Scientist: A phenylalanine stands out as the only aromatic residue in this helical site. The target is a Pas/Pac sensor-containing chemotaxis sensory transducer from Gammaproteobacteria, and the binder is a 78-residue minibinder with three helices.

The target sequence is: MTEAVQVMRDLARHMQQAGDGIEALSDQSQVIGSIVKTISSIADQTNLLALNAAIEAARAGEQGRGFAVVADEVRQLASRTSKATEEIIGVVRQNQDMARNAVALMADGKLQAEAGLALAAEAGTVIVEIQDGAQKVVDAVGQFANQLSS

The starting binder is: SEYEEYRRELERMRREAEREGNEPLARYAAALVRVASFAVKIDASGGRMSPEDRREDREAGRNYRRNFEAIMEYMRSL

In silico complex, binder last:
């Protein structure tokens, strides 16, 4: 009985620890998402800068031609940055969903372990009641035996 | 100008990245601040580019490309 109770306590503790670890991973994933969103915002500002430069180069004619080439390259690379950040943000969102589901599974496992503890405690109570009843029988038999010897 | 607004926003992002100790992000933002600062200068001159301005056009572009490659590598390390 004591061993079963200890196994169930250990299981509940391990489930809690696993859930805490998964939440820590989820928090790290959220930090990554924040960093990547900042990179995306920088890329968006860069795309707007390059678009305006291209419009001004078209109005300015030959004088803006070199600036327009640099602006086009900057916009192309910023667009690739934006694409990459969108993909990473999607992976982060998937990780958050998986973490949420895993935490729920750990919580269910902990509840099952706690139910097992309650059942073991109830079984222990019944065992004590049986032992008390058996002791009363032993005492009664002993009392009877004493009466016969006297 | 619109270029000045972009430069200020990029500068804000650069300073925040430095404050957080995020060196790759700060360098990426700085490369773009350099491009925006150049755009402000050329806009103020009415689009005229000296030989030195044409050099800066090429150098700012190369600097941005290097920092693009660095930020892509940084994102892979996350």
């Amino acid at each position: 009985m004591t061993e079963a109770v200890q196994v169930m306590r250990d299981l509940a503790r391990h489930m809690q620890q696993a859930g805490d670890g998964i939440e820590a991973l989820s928090d790290q994933s959220q930090v990554i998402g924040s960093i990547v969103k900042t990179i995306s915002s920088i890329a968006d500002q860069t795309n707007l800068l390059a678009l305006n430069a291209a419009i001004e180069a078209a109005r300015a004619g030959e004088q803006g031609r070199g600036f327009a080439v640099v602006a086009d390259e900057v916009r192309q690379l910023a667009s690739r940055t934006s694409k990459a950040t969108e993909e990473i943000i999607g992976v982060v969102r998937q990780n958050q969903d998986m973490a949420r589901n895993a935490v729920a599974l750990m919580a269910d496992g902990k509840l099952q372990a706690e139910a097992g503890l309650a059942l073991a405690a109830e079984a222990g109570t019944v065992i004590v009641e049986i032992q008390d009843g058996a002791q009363k029988v032993v005492d009664a038999v002993g009392q009877f035996a004493n009466q016969l010897s006297s | 100008s619109e270029y000045e607004e972009y430069r200020r926003e990029l500068e804000r992002m650069r300073r925040e990245a430095e404050r957080e100790g995020n060196e790759p992000l700060a360098r990426y933002a700085a490369a773009l601040v350099r491009v925006a600062s150049f755009a402000v200068k050329i806009d103020a001159s009415g689009g005229r580019m000296s030989p030195e301005d044409r050099r800066e056009d090429r150098e700012a572009g190369r600097n941005y490309r290097r920092n693009f490659e660095a930020i892509m590598e940084y994102m892979r390390s996350l």

Colleague: The structures and outcomes here are all model predictions, so experiments might show different effects on binding. Each variant is compared with the working design, the best one up to that point.

Scientist: What does Y6L do in helix 1?

Colleague: It ranks lower. The binder's Tyr6 rests against target Gln45 and Leu49, and with leucine the binder has no reliable placement. The broad ring probably covers that surface better than a smaller, branched side chain.

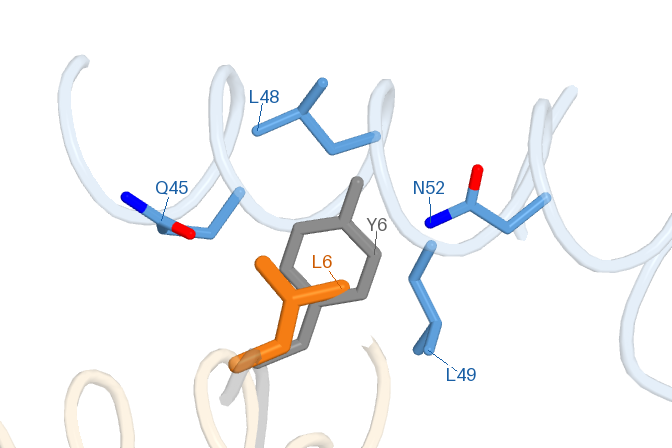
Y6L is shown with the old side chain in gray, the new one in orange, and target Gln45, Leu48, Leu49 and Asn52 in blue. Only one of the repeated predictions is pictured each time, with dashes for its possible hydrogen bonds; the discussion ignores those that don't recur across predictions.

Scientist: And the same swap in helix 2, Y28L?

Colleague: That ranks far lower. Binder Tyr28 lies against target Ile42 and hydrogen-bonds to Thr81, while the variant's position is uncertain. Leucine is hydrophobic too, but it lacks the reach and the hydroxyl that seem to let tyrosine serve both partners.

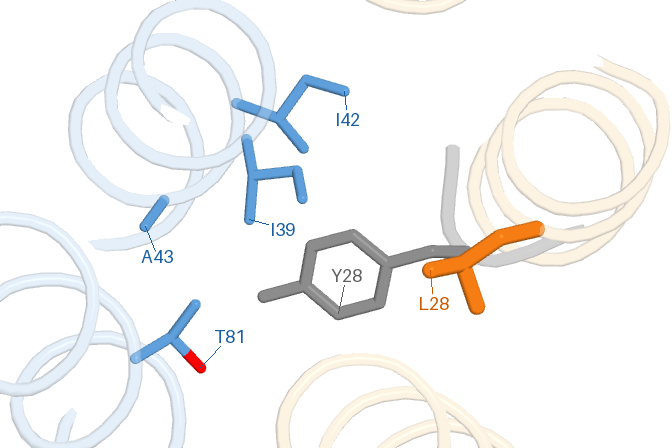
Y28L is overlaid on the earlier pose, beside target Ile39, Ile42 and Thr81.

Scientist: What about Y3L, R48H and I71E together?

Colleague: The variant ranks far lower, with no dependable pose. Beforehand, binder Tyr3 covers target Leu49 and Ala53, binder Ile71 meets target Ile39, and the binder's loop residue Arg48 only grazes target Gln63. Losing a ring or putting a charge against isoleucine could each hurt, but the effects can't be separated.

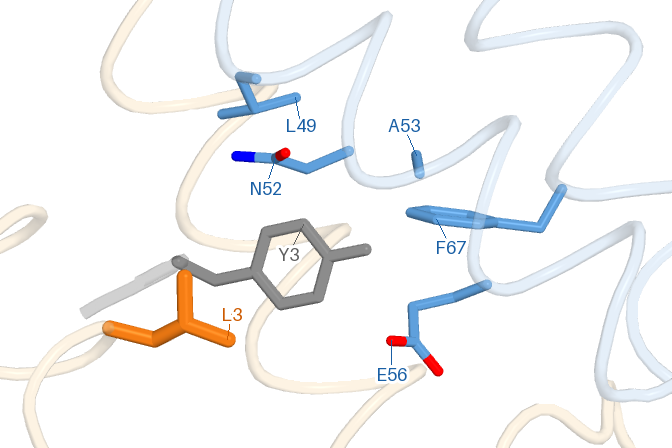
Y3L is superimposed on the earlier pose, near target Leu49, Asn52, Ala53 and Glu56.

Scientist: How do E2R, L32A and F68N fare as a set?

Colleague: They also rank far lower. In the working design, Glu2 hydrogen-bonds to target Asn52, Leu32 touches target Thr46, and Phe68 lies across target Leu77, Arg80 and Thr81. The variant can't be placed with confidence. It gives up much nonpolar surface, though no single edit can be blamed.

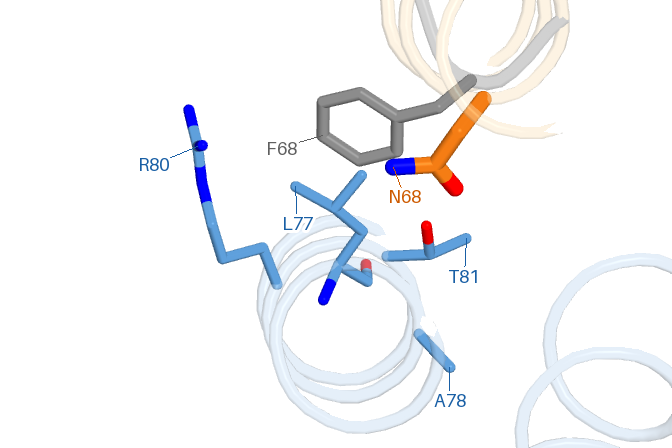
F68N is laid onto the earlier pose, with target Leu77, Arg80 and Thr81.

Scientist: What happens with D57H in helix 3?

Colleague: It ranks much lower. Binder Asp57 sits against target Val70, and histidine leaves the complex without a clear arrangement. A rigid, polar ring may fit poorly there, but the contacts don't establish why.

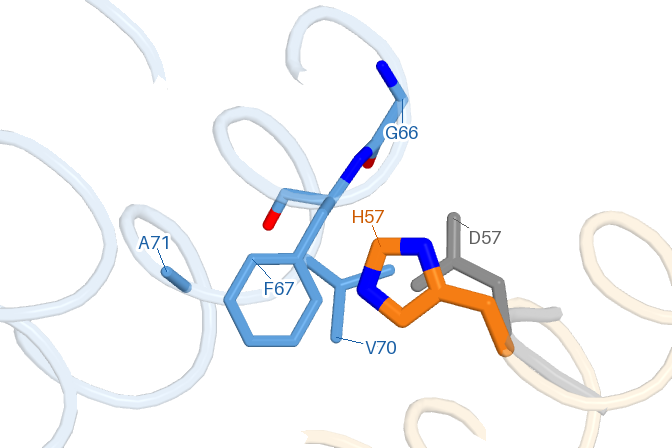
D57H is overlaid on the earlier pose, next to target Gly66, Phe67 and Val70.

Scientist: And D57L at the same position?

Colleague: This one ranks higher and becomes the working design. Leu57 keeps the contact with target Val70 and adds Phe67, the site's phenylalanine. That nonpolar patch plausibly suits leucine better than a carboxylate, which is costly to take out of water. Binder Met49 also reaches Phe67, while binder Glu2 trades its hydrogen bond to target Asn52 for contact with target Leu49.

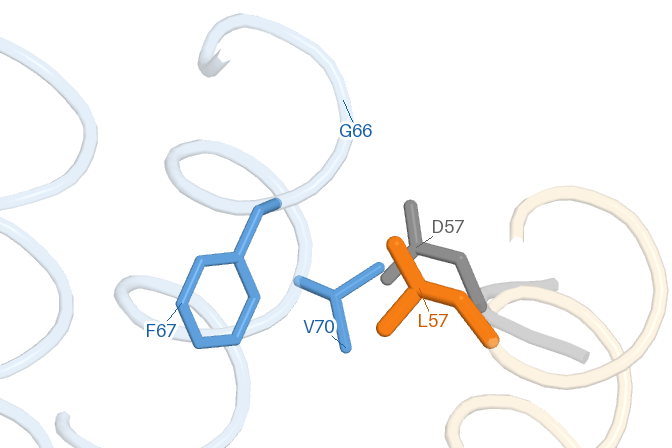
D57L appears with target Gly66, Phe67 and Val70.

Scientist: Where does L25F, in helix 2, land?

Colleague: Far lower in rank. Binder Leu25 nestles against target Thr38 and Ile39, and no trustworthy pose emerges with phenylalanine. The ring may be too bulky for that space.

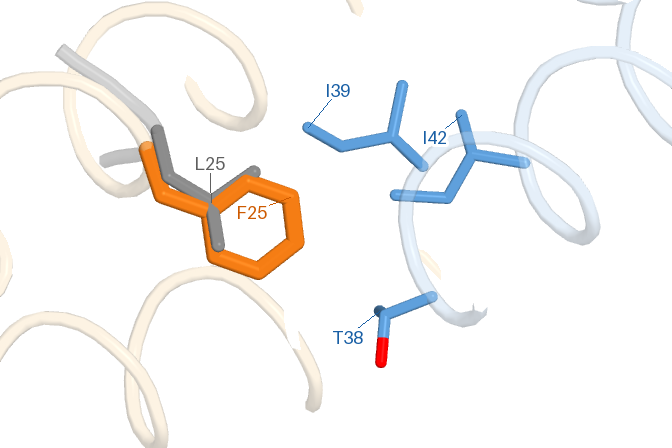
L25F is drawn beside target Thr38, Ile39 and Ile42.

Scientist: What about the reverse swap in helix 3, F68L?

Colleague: That too ranks far lower. Binder Phe68 now leans on target Leu77 and Arg80, whereas the leucine variant has no settled position. A flat ring may matter more here than hydrophobicity alone.

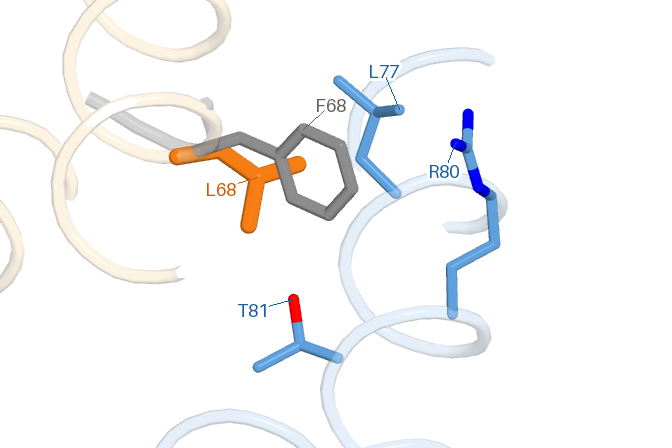
F68L is superimposed on the earlier pose, by target Leu77, Arg80 and Thr81.

Scientist: How does L32F do in the middle of helix 2?

Colleague: It ranks much lower. Binder Leu32 meets target Thr46, and the placement becomes unreliable with phenylalanine. Extra bulk in the middle of the interface could hold the helices apart.

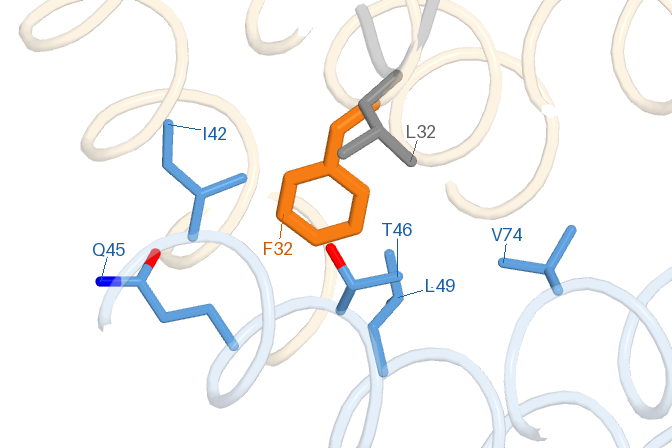
L32F is shown among target Ile42, Thr46, Leu49 and Val74.

Scientist: What does E2R do by itself?

Colleague: It ranks higher, so it is carried forward. Near the binder's N-terminus, Glu2 touches target Leu49, whereas Arg2 lies along target Asn52 and forms a salt bridge with Glu56. Pairing opposite charges is the likely benefit. An edit from a lower-ranking set can be worth trying alone.

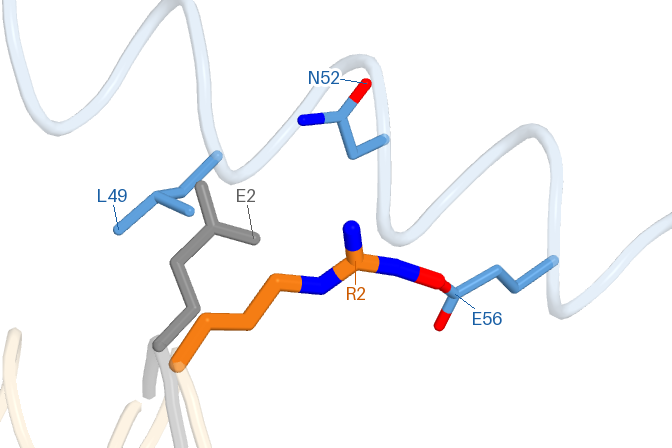
E2R appears with target Leu49, Asn52 and Glu56.

Scientist: And L10F in helix 1 with I42F in helix 2?

Colleague: The pair ranks higher and joins the working design. Binder Leu10 touches target Ile42, and Phe10 extends that contact to Gln45 and Thr46. The binder's own Ile42 has no steady partner, but Phe42 reaches target Ala57, Ala60, Gly64 and Phe67. Small alanines and glycine probably leave room for a ring, though either edit could supply the gain.

Elsewhere, binder Arg2 and Tyr3 gain hydrogen bonds to target Asn52. Arg2 loses its salt bridge, and binder Tyr6 loses contact with target Thr46.

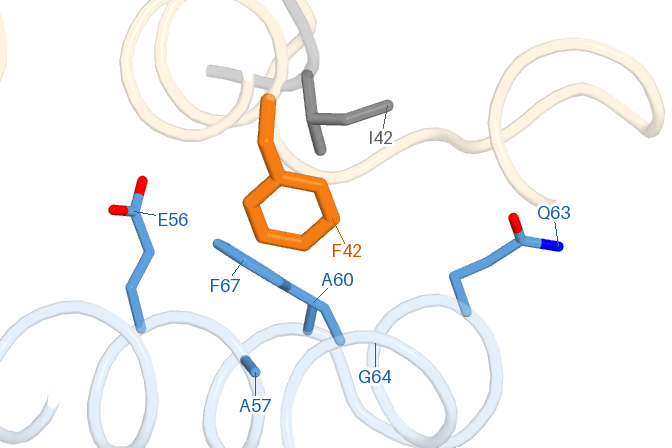
I42F is drawn with target Ala57, Ala60, Gly64 and Phe67.

Scientist: What comes of F68H?

Colleague: It ranks about the same, so the working design keeps Phe68. Histidine retains target Leu77, gives up Arg80, and hydrogen-bonds to Thr81 and the Leu77 backbone. Binder Leu25 also slips off target Thr38. The new polar bonds may offset those losses, and histidine preserves the flat ring that leucine lacks.

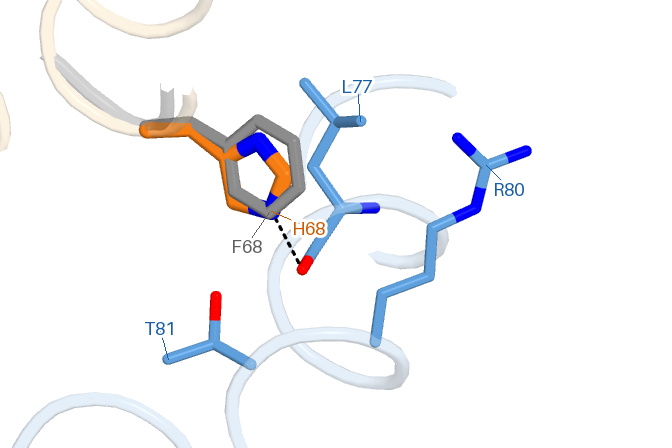
F68H is shown beside target Leu77, Arg80 and Thr81.

Scientist: And L32A on its own?

Colleague: That ranks far lower, without a reliable pose. Trimming binder Leu32 to a methyl group may leave a gap over target Thr46. So far, both a larger and a smaller side chain do worse than leucine.

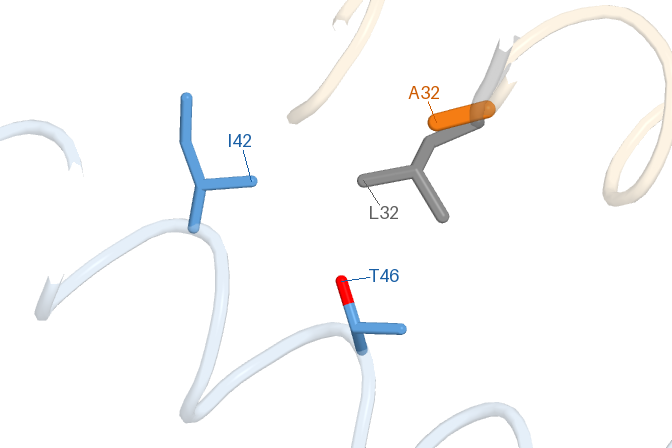
L32A is laid onto the earlier pose, near target Ile42 and Thr46.

Scientist: How about L57Q?

Colleague: The rank is essentially unchanged, and Leu57 stays. Glutamine keeps target Phe67, exchanges Val70 for Gly66, and hydrogen-bonds to the Phe67 backbone. This suggests that leucine's advantage over aspartate comes from a suitable shape without a charge, since a polar amide does about as well.

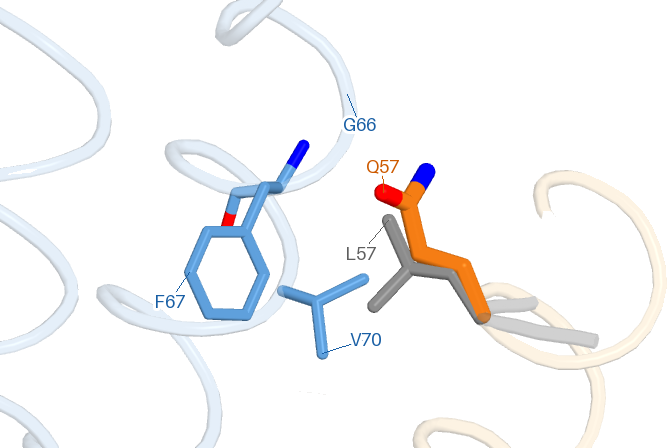
L57Q appears next to target Gly66, Phe67 and Val70.

Scientist: What does M75Q do, toward the end of helix 3?

Colleague: It ranks far lower. Binder Met75 fits among target Ile39, Thr85 and Ile88. Glutamine keeps the isoleucines but loses Thr85, while binder Tyr6 gains a hydrogen bond to target Asn52. The penalty probably comes from burying an amide between side chains that can't hydrogen-bond to it.

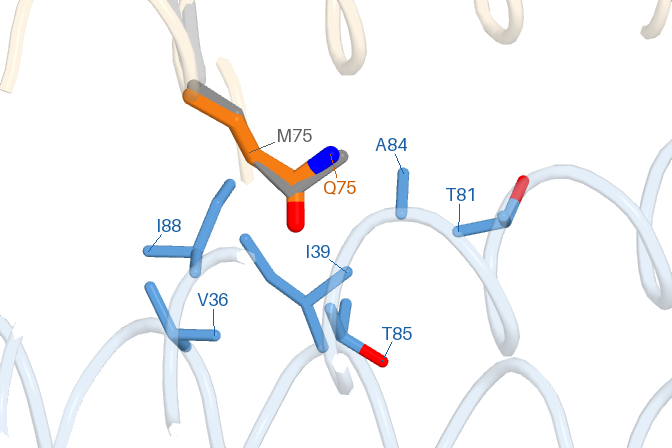
M75Q is drawn among target Ile39, Thr85 and Ile88.

Scientist: What if L32A, D43H and F68H are combined?

Colleague: Together they rank higher, and all three are kept. Binder Asp43, in helix 2, sits near the like charge of target Glu56, whereas His43 touches that glutamate and hydrogen-bonds to it. His68 again trades target Arg80 for bonds to Thr81 and the Leu77 backbone. Ala32 only brushes target Ile42 and Thr46. Binder Met13, Leu25 and Tyr28 gain contacts with target Thr38, Ile39 and Thr81, respectively, and binder Arg2 leaves target Asn52.

Relieving the repulsion may help, but no variant isolates D43H. Nor do the contacts fully explain why Ala32, so costly alone, is tolerated in this company.

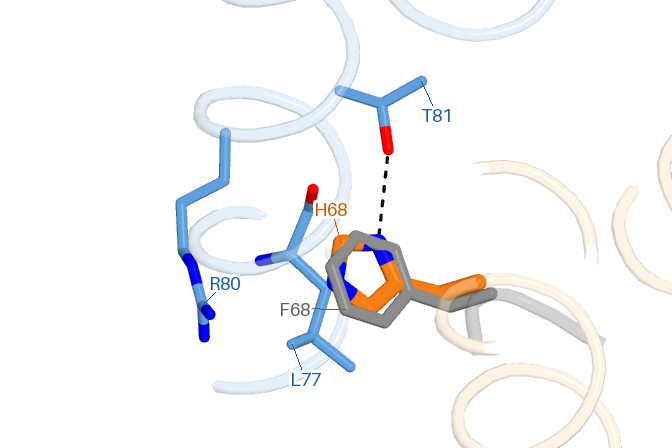
F68H is pictured with target Leu77, Arg80 and Thr81.

Scientist: How does R48Q with L57K compare?

Colleague: It ranks far lower, and the binder adopts a different pose. Leu57 covers target Gly66, Phe67 and Val70, but Lys57 forms a salt bridge with the distant target Glu86. Binder position 48 goes from skimming target Gln63 to skimming Arg93. A charge may be unwelcome at the original patch, although the edits aren't tested separately.

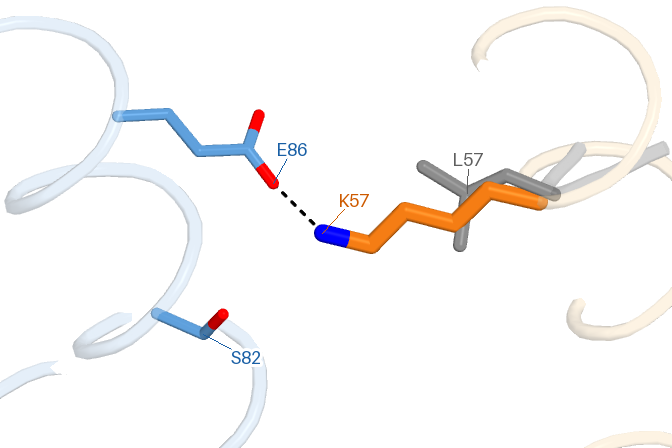
L57K is shown near target Ser82 and Glu86, with the old binder laid onto the new pose.

Scientist: And F10I, L57F and M72F?

Colleague: They rank about level with the working design, which stays as it is. Ile10 keeps target Gln45 but loses Ile42, Thr46 and Leu49. Phe57 holds target Phe67 and Val70 without Gly66, and Phe72 adds target Thr81 to methionine's contact with Ala84. Neighbors shift too: target Phe67 loses binder Phe38 and Ala39 but gains binder Met49. The gains and losses may cancel.

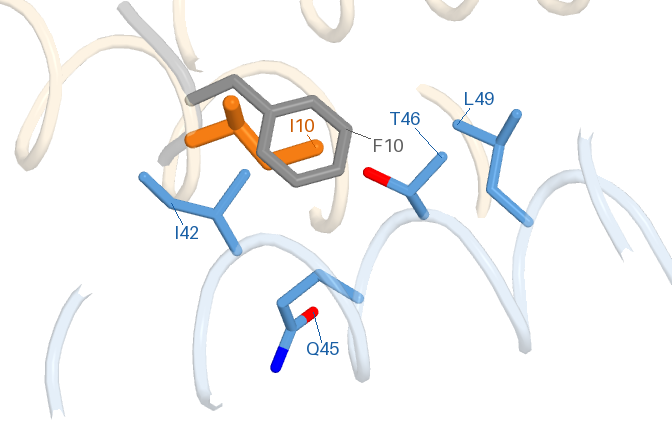
F10I appears beside target Ile42, Gln45, Thr46 and Leu49.

Scientist: What about Y28S paired with I71Y?

Colleague: That variant ranks far lower and has no convincing placement. Binder Tyr28 spans target Ile39, Ile42 and Thr81, and binder Ile71 also meets Ile39. Serine could leave a hollow, or the new tyrosine could crowd its neighbors.

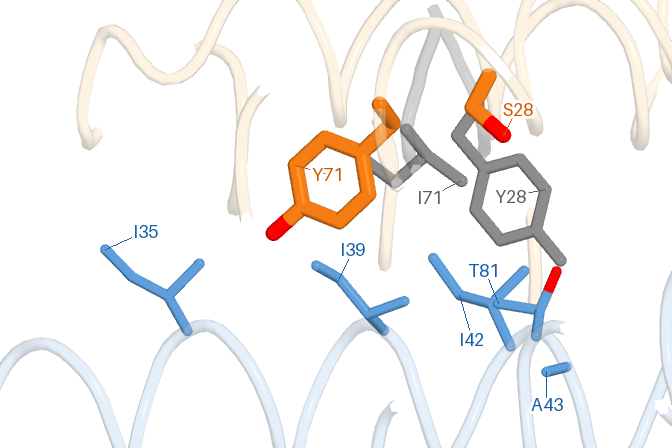
I71Y and Y28S are overlaid on the earlier pose, with target Ile35, Ile39, Ile42 and Thr81.

Scientist: Which design comes out best overall?

Colleague: The one carrying E2R, L10F, L32A, I42F, D43H, D57L and F68H. It ranks far higher than the start, and its interface is predicted with confidence.

Its sequence is: SRYEEYRREFERMRREAEREGNEPLARYAAAAVRVASFAVKFHASGGRMSPEDRRELREAGRNYRRNHEAIMEYMRSL

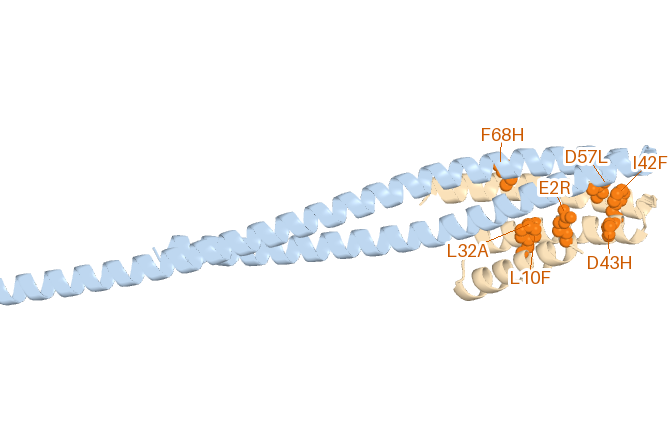
The whole final complex shows the target in pale blue and the binder in pale orange, with side chains that differ from the start as orange spheres.

Scientist: So what does this target want from a binder?

Colleague: The predictions favor a long, mostly nonpolar face with well-placed rings. Binder Tyr3, Tyr6, Phe10 and Tyr28 cover the target from Ile39 to Glu56. Around target Phe67, they favor Phe42, introduced alongside Phe10, and leucine or glutamine at binder position 57. Around target Ile39, they favor the nonpolar side chains of binder Leu25, Ile71 and Met75.

Binder position 68 does best with a flat ring, either phenylalanine or histidine. Near target Glu56, the favored designs replace the binder's acids with Arg2 and His43.

On the binder, the predictions argue against shrinking Tyr6 or Tyr28, phenylalanine at 25 or 32, glutamine at 75, and histidine or a charge at 57. They favor leucine at 32, with alanine accepted only alongside His43 and His68, so each edit needs judging together with its neighbors.